Interviewer: What is the target?

Designer: A Myb/SANT-like DNA-binding domain-containing protein from the newt Pleurodeles waltl, possibly just one domain of it. The binder is a nanobody.

Interviewer: The target sequence is: MARASGERAPAFTAQELEKLVDGDLPQYTLFYGPPDQQVSAHQKKDIWRAIAKDVRTLGVHHRRSTHCRKRWEDIRRWSKKTAEAQLGMASQRGRGARRTMTPLMFRILAVAYPELDGRLRESQQT

The starting nanobody is: QVQLQESGGGSVQPGGSLTLSCAASGYSISRFSIGWFRQAPGKENEGVAAISRYFNFTTYADSVKGRFTISRDNAKDTVYLRMNSLKPEDTAIYYCASLRDFSLRRSGRDYWGQGTQVTVSS

Backbone model:
């Protein structure tokens, strides 16, 4: 089915992002763990296709597996940066944009960056 | 709130077999990566076996490899742990749990069942 030239996909909705993270976060060790615990590159591609299929069940947009993987990588990176900023790595002030951890970001942090997660939990004691 | 339920525990003699079952309330078990964990008196909680959500990849603790088999049955909406060649050391309360990450670490779990007792003694 042809589509009009110049159309761009809409941003992922909050529901799409939740479903994406529900699909890929449990695969974290299979994707990024020690080499002897990872699956093959071919298996990773198959898993991303399955995740994209699950995301598409929401009926929002035809999300391709490569878009799902890229969006995940962006959210994971953003979660790390937000956590580092909240821990006051170098910031004494002056952040132009607000950086607030969301529940989804905390879920990602707990699995992908457990040391940062631990430090944030300690900083919130009392 | 997702709730998991274990069943199939009991008492057996050494060398015996048992099959444990895990189901989720209100949700298909196929939505989860599932792990089995066990708690024996005086010992730390130990991951036993896990099965992934996508493509049913499996992993086992060294202590049970070759004796235990984890599997998923879509027709019965159930995850099983088949335990063969049981030893007194396998005596424990067994729990199924959903996994936040596909691993046998305790910290990678979201939901727990209440557990089912397995006792191996002569």
């Amino acid at each position: 089915m042809a589509r009009a030239s110049g159309e761009r996909a809409p941003a992922f909705t909050a529901q799409e992002l939740e479903k994406l993270v529900d699909g890929d976060l449990p695969q974290y060790t299979l994707f990024y763990g020690p080499p002897d615990q990872q699956v093959s590159a071919h298996q990773k591609k198959d898993i991303w296709r399955a995740i994209a299929k699950d995301v598409r069940t929401l009926g929002v947009h035809h999300r391709r597996s490569t878009h799902c993987r890229k969006r995940w990588e962006d959210i994971r990176r953003w979660s790390k940066k937000t956590a580092e900023a909240q821990l006051g790595m170098a910031s004494q002030r002056g952040r132009g944009a607000r950086r607030t951890m969301t529940p989804l970001m905390f879920r990602i942090l707990a699995v992908a960056y457990p040391e940062l997660d631990g430090r944030l939990r300690e900083s919130q004691q009392t | 709130q997702v709730q998991l339920q274990e069943s199939g525990g009991g008492s057996v003699q050494p060398g015996g077999s048992l099959t444990l079952s895990c189901a989720a309330s209100g949700y298909s078990i196929s939505r989860f990566s599932i792990g089995w964990f066990r708690q024996a008196p005086g010992k730390e909680n130990e991951g036993v076996a896990a099965i992934s959500r996508y493509f049913n990849f499996t992993t086992y603790a060294d202590s049970v490899k070759g004796r235990f088999t984890i599997s998923r049955d879509n027709a019965k909406d159930t995850v099983y742990l088949r335990m063969n060649s049981l030893k007194p050391e396998d005596t424990a309360i067994y729990y199924c749990a959903s996994l936040r990450d596909f691993s046998l670490r305790r910290s990678g779990r979201d939901y727990w069942g209440q557990g089912t007792q397995v006792t191996v003694s002569s």

Where is the site?

Designer: Numbering each chain sequentially, the nanobody's CDR2 meets a mostly helical surface around target Ile47, Ala50 and Asp54, while CDR3 lies along target Pro26 to Leu30 and Val111. All structures and effects here are computed, not measured.

Interviewer: The first design changes binder Phe55 to Tyr and Asp101 to Asn. Phe55 rests on target Asp46, Ile47 and Ala50. Asp101 contacts target Tyr28, Thr29 and Val111, hydrogen-bonding to the first two. Is this a better binder?

Designer: No, it is predicted to be far poorer, with no reliable binding arrangement. Either the added hydroxyl or the lost charge could be responsible.

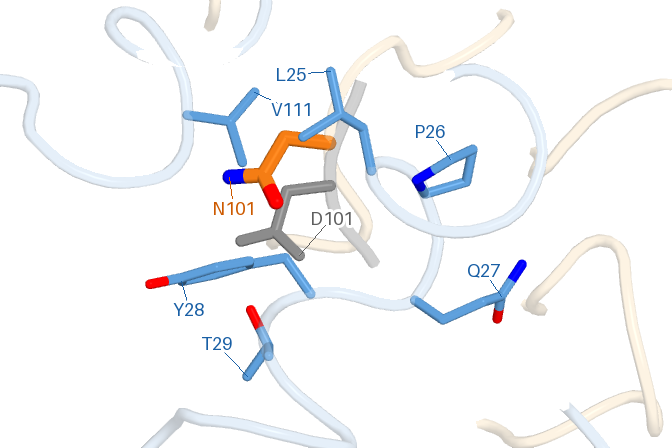
Binder Asp101 to Asn near target Tyr28, Thr29 and Val111, with the old side chain gray, the new one orange and target residues blue. Each close-up shows one of several predicted models, with close polar atoms joined by dashes; only those that persist from model to model count as bonds in the text.

Interviewer: Binder Arg53 forms a salt bridge with target Asp54. How does Arg53 to Tyr, with Asp101 to Glu, alter recognition?

Designer: Predicted recognition worsens sharply, and the complex becomes uncertain. Tyrosine cannot keep the salt bridge, and the longer glutamate may fit badly.

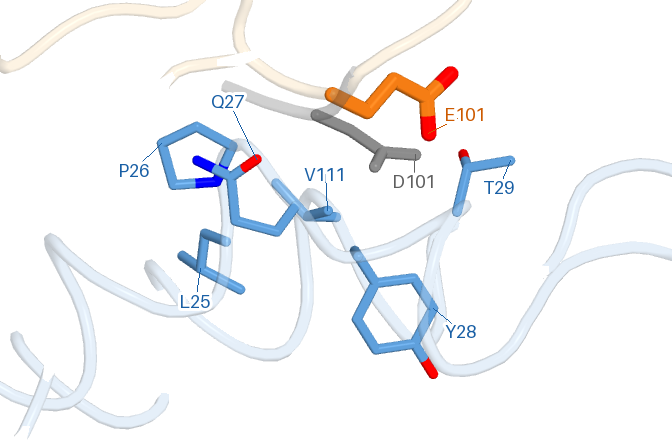
Binder Asp101 to Glu near target Tyr28, Thr29 and Val111.

Interviewer: Binder Ser52 grazes target Gln27 and Leu30. Would Ser52 to Arg, with Asp101 to Arg, hurt the grip?

Designer: Yes, modelled binding weakens greatly, with no dependable placement. Two long, positive side chains may be hard to accommodate where short ones sat.

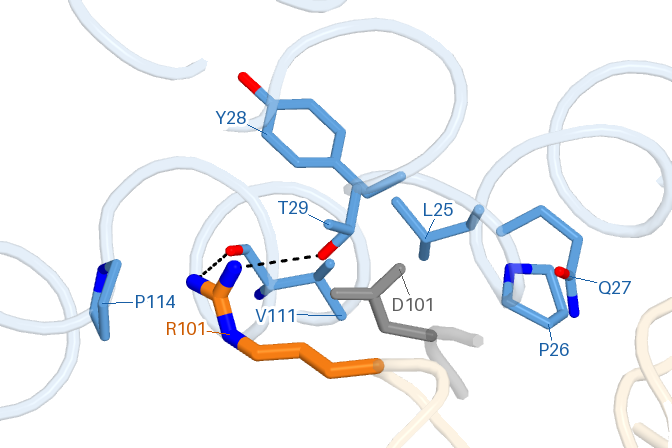
Binder Asp101 to Arg near target Tyr28, Thr29, Val111 and Pro114.

Interviewer: Binder Phe57 lies against target Val39, Gln43 and Ile47. Does Phe57 to Tyr, with Asp101 to Val, make a better binder?

Designer: Yes, a far better one in prediction, and it becomes the working design. Tyr57 keeps the same partners. Val101 gives up aspartate's hydrogen bonds and nestles against target Val111, while binder Phe102's backbone gains a hydrogen bond to target Thr29. A small nonpolar group may cost less to bury here than a charge, though neither replacement can take the credit alone.

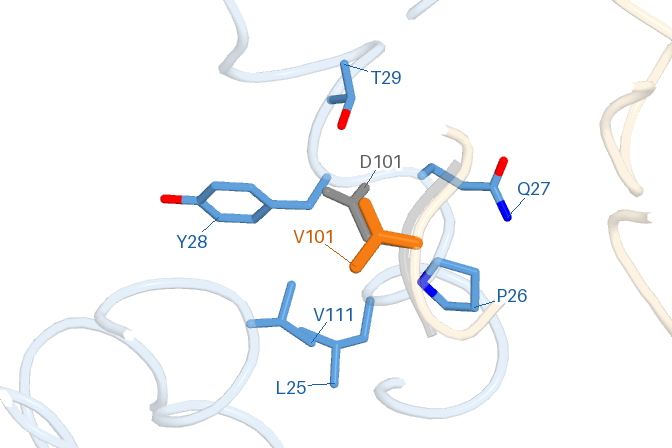
Binder Asp101 to Val near target Tyr28, Thr29 and Val111.

Interviewer: Binder Phe102 also touches target Leu30 and makes a backbone hydrogen bond with Pro26. What do Phe102 to Tyr and Arg53 to Val, at the salt bridge, do to recognition?

Designer: It is predicted to deteriorate badly, leaving the binder's position unclear. Losing the charge pair with target Asp54 is a plausible cause, but so is the new hydroxyl.

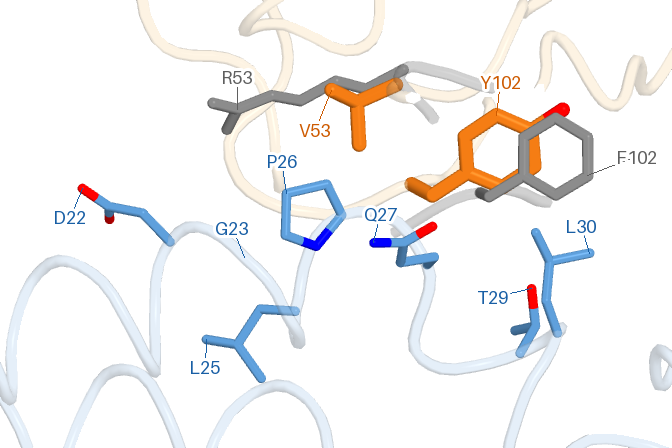
Binder Phe102 to Tyr and Arg53 to Val, with target Asp22, Pro26, Thr29 and Leu30.

Interviewer: Binder Tyr57 covers the patch at target Val39, and binder Ser103 brushes target Thr29. Would Tyr57 to Ser, with Ser103 to Gln, loosen the hold?

Designer: Yes, substantially in the prediction, which yields no convincing complex. Serine is probably too small to cover that patch, although Gln103 may contribute.

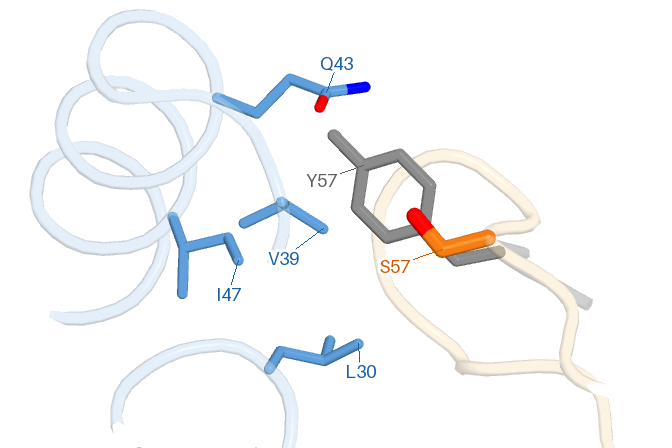
Binder Tyr57 to Ser near target Val39, Gln43 and Ile47.

Interviewer: Is Phe55 to Leu alone, against target Asp46, Ile47 and Ala50, better than the working design?

Designer: No, it is expected to bind far more poorly, and its placement is unreliable. Leucine is also hydrophobic, so this helix face seems to need phenylalanine's broad, flat shape.

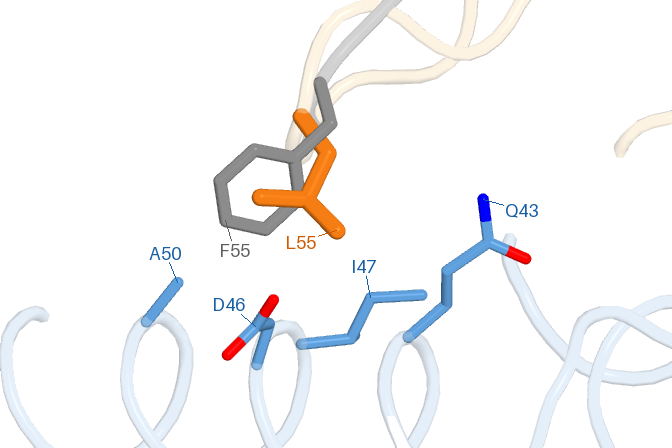
Binder Phe55 to Leu near target Asp46, Ile47 and Ala50.

Interviewer: Binder Tyr54 touches target Gly23, Gln27, Ile47, Ala50, Ile51 and Asp54, hydrogen-bonding to the last. How does Tyr54 to Met affect recognition?

Designer: Modelled recognition falls steeply, with no trustworthy arrangement. Flexible methionine offers neither ring nor hydroxyl, so it probably cannot both fill the space and engage the aspartate.

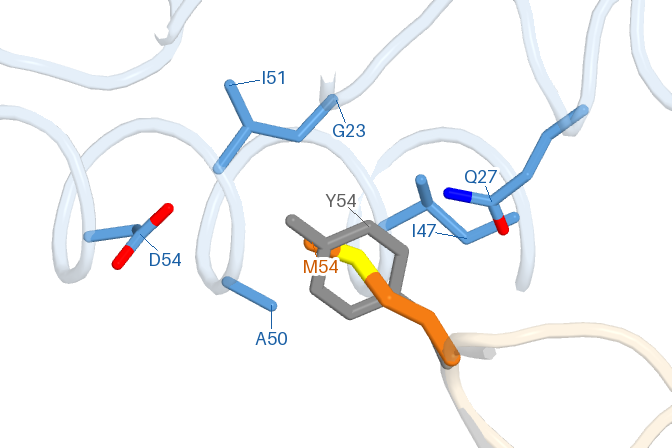
Binder Tyr54 to Met near target Gln27, Ile47, Ile51 and Asp54.

Interviewer: Binder Val101 sits against target Val111. Would Val101 to Trp hurt the grip?

Designer: Yes, predicted binding is much weaker and the complex doubtful. The bulky indole likely crowds the place where CDR3's backbone approaches the target.

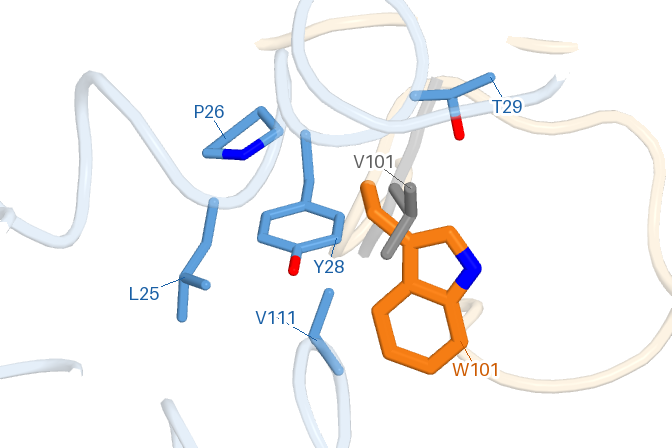
Binder Val101 to Trp near target Tyr28, Thr29 and Val111.

Interviewer: Back at the ring bonded to target Asp54, does Tyr54 to Arg give a better binder?

Designer: No, a much poorer one is predicted, without a settled position. Arginine could in principle pair with aspartate, but its charge may sit badly beside target Ile47 and Ile51.

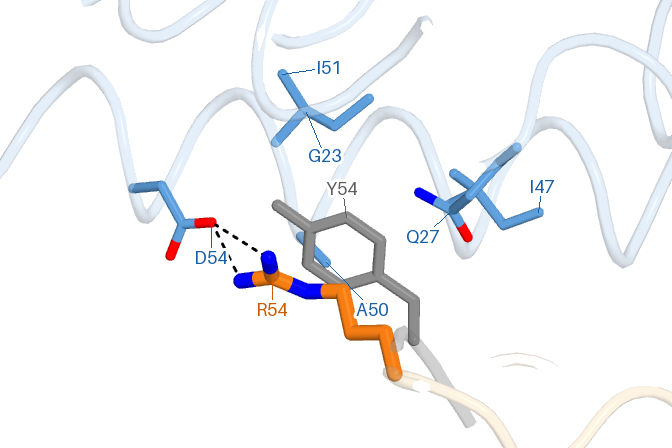
Binder Tyr54 to Arg near target Ile47, Ile51 and Asp54.

Interviewer: Binder Arg100 only skims target Leu25 and Pro26. How does Arg100 to His alter recognition?

Designer: Predicted recognition improves, so His100 joins Tyr57 and Val101 in the working design. It lightly touches target Pro26 and Val111. A shorter, mostly neutral residue may suit this nonpolar edge, but such faint contacts don't establish why.

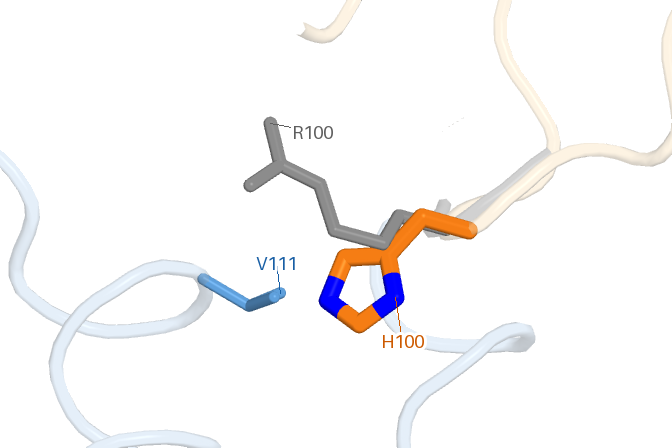
Binder Arg100 to His near target Val111.

Interviewer: Binder Phe32, in CDR1, and Ser107, in CDR3, have no consistent target contact. Would Phe32 to Leu, with Ser107 to Asn, weaken the hold?

Designer: Yes, greatly according to the prediction, and no clear arrangement emerges. Contacts don't explain it; one or both residues may support the loops' shape.

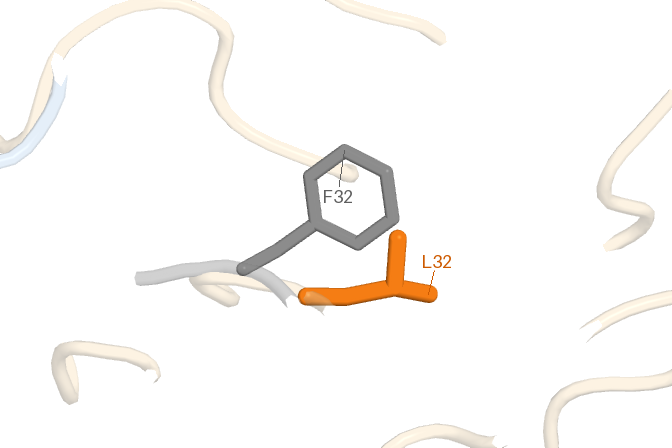
Binder Phe32 to Leu, with no target residue close enough to draw.

Interviewer: Binder Phe102 lies on target Leu30, and binder Arg109 is near the similarly charged target Arg121. Is Phe102 to Tyr, with Arg109 to Leu, a better binder?

Designer: No, it is computed to be far poorer. Yet Tyr102 keeps the Leu30 contact and both backbone hydrogen bonds, while Leu109 removes the apparent repulsion and makes no lasting contact. The contacts leave the loss unexplained. Both designs containing Tyr102 fare badly, but each carries another replacement.

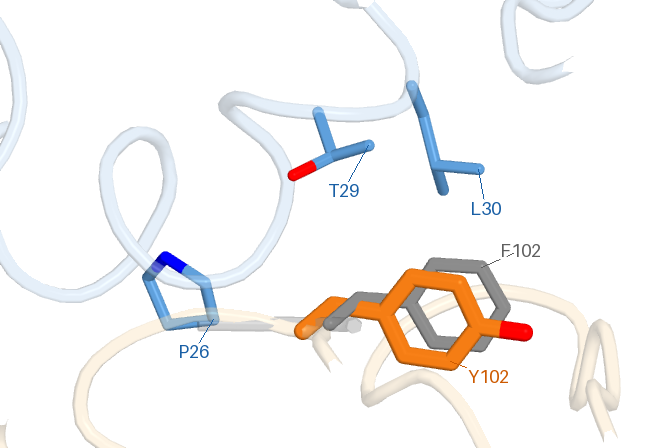
Binder Phe102 to Tyr near target Pro26, Thr29 and Leu30.

Interviewer: Binder Asn56, in CDR2, makes no regular contact with the target. What does Asn56 to Gly do to recognition?

Designer: Predicted recognition is essentially unchanged, and the working design keeps asparagine. Glycine also stays clear of the target, suggesting this side chain contributes little.

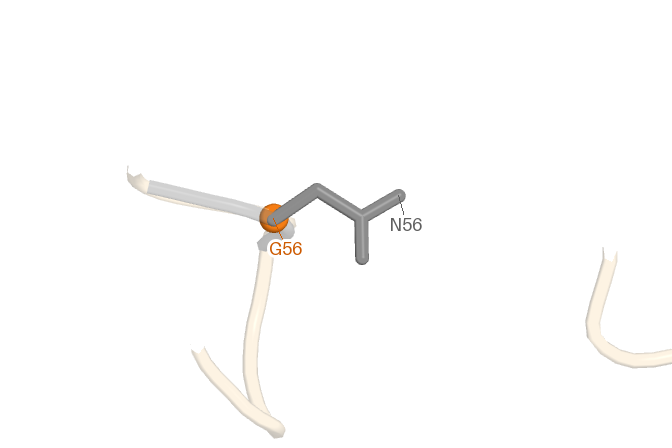
Binder Asn56 to Gly, with no target residue close enough to draw.

Interviewer: Binder Tyr54 hydrogen-bonds to target Asp54, and binder Ser103 lies just beside target Thr29. Would Tyr54 to Phe, with Ser103 to Gln, hurt the grip?

Designer: Yes, modelled binding weakens severely, with no credible placement. Phenylalanine keeps the ring but lacks the hydroxyl, which hints that the hydrogen bond matters. However, Gln103 appears in the earlier Ser57 design too and could be harmful itself.

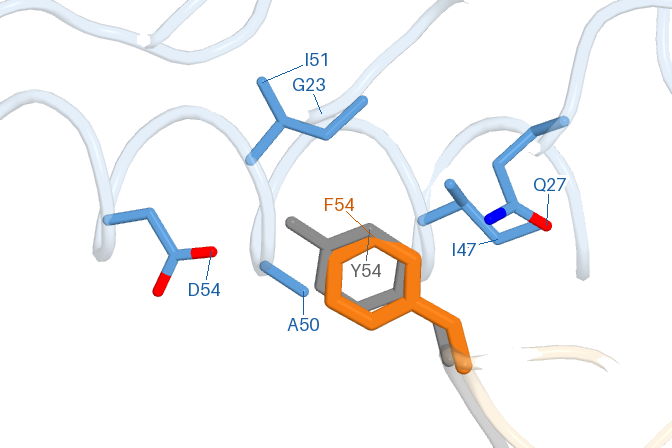
Binder Tyr54 to Phe near target Gln27, Ile47, Ile51 and Asp54.

Interviewer: Which design is best overall?

Designer: The one carrying Phe57 to Tyr, Arg100 to His and Asp101 to Val. It is predicted to bind far better than the start, with a confidently modelled interface.

Its sequence is: QVQLQESGGGSVQPGGSLTLSCAASGYSISRFSIGWFRQAPGKENEGVAAISRYFNYTTYADSVKGRFTISRDNAKDTVYLRMNSLKPEDTAIYYCASLHVFSLRRSGRDYWGQGTQVTVSS

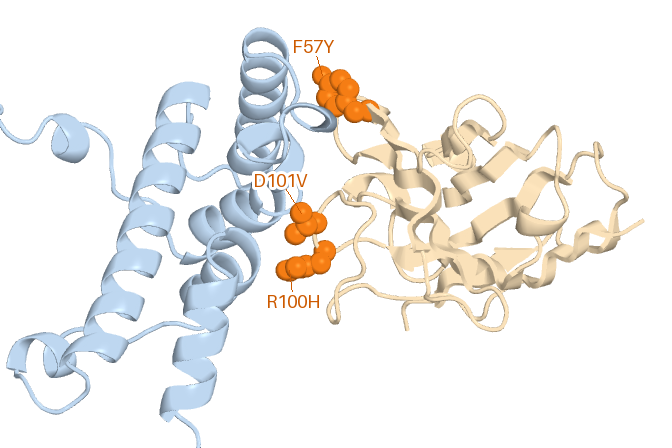
The whole final complex, with the target pale blue, the binder pale orange and side chains that differ from the start as orange spheres.

Interviewer: What does this target want from a binder?

Designer: The predictions favor aromatic CDR2 side chains around target Ile47: Tyr54, which also hydrogen-bonds to target Asp54, Phe55 against target Ala50, and Tyr57 over target Val39. They also favor keeping binder Arg53 for its salt bridge, though it is never replaced alone.

In CDR3, they favor histidine over arginine at 100, compact nonpolar valine at 101 against target Val111, and Phe102 on target Leu30, its backbone bonded to target Pro26 and Thr29.

They argue against removing the CDR2 rings or adding bulk at 101. Binder position 56 tolerates glycine, but other residues without direct contacts should not be assumed safe to replace.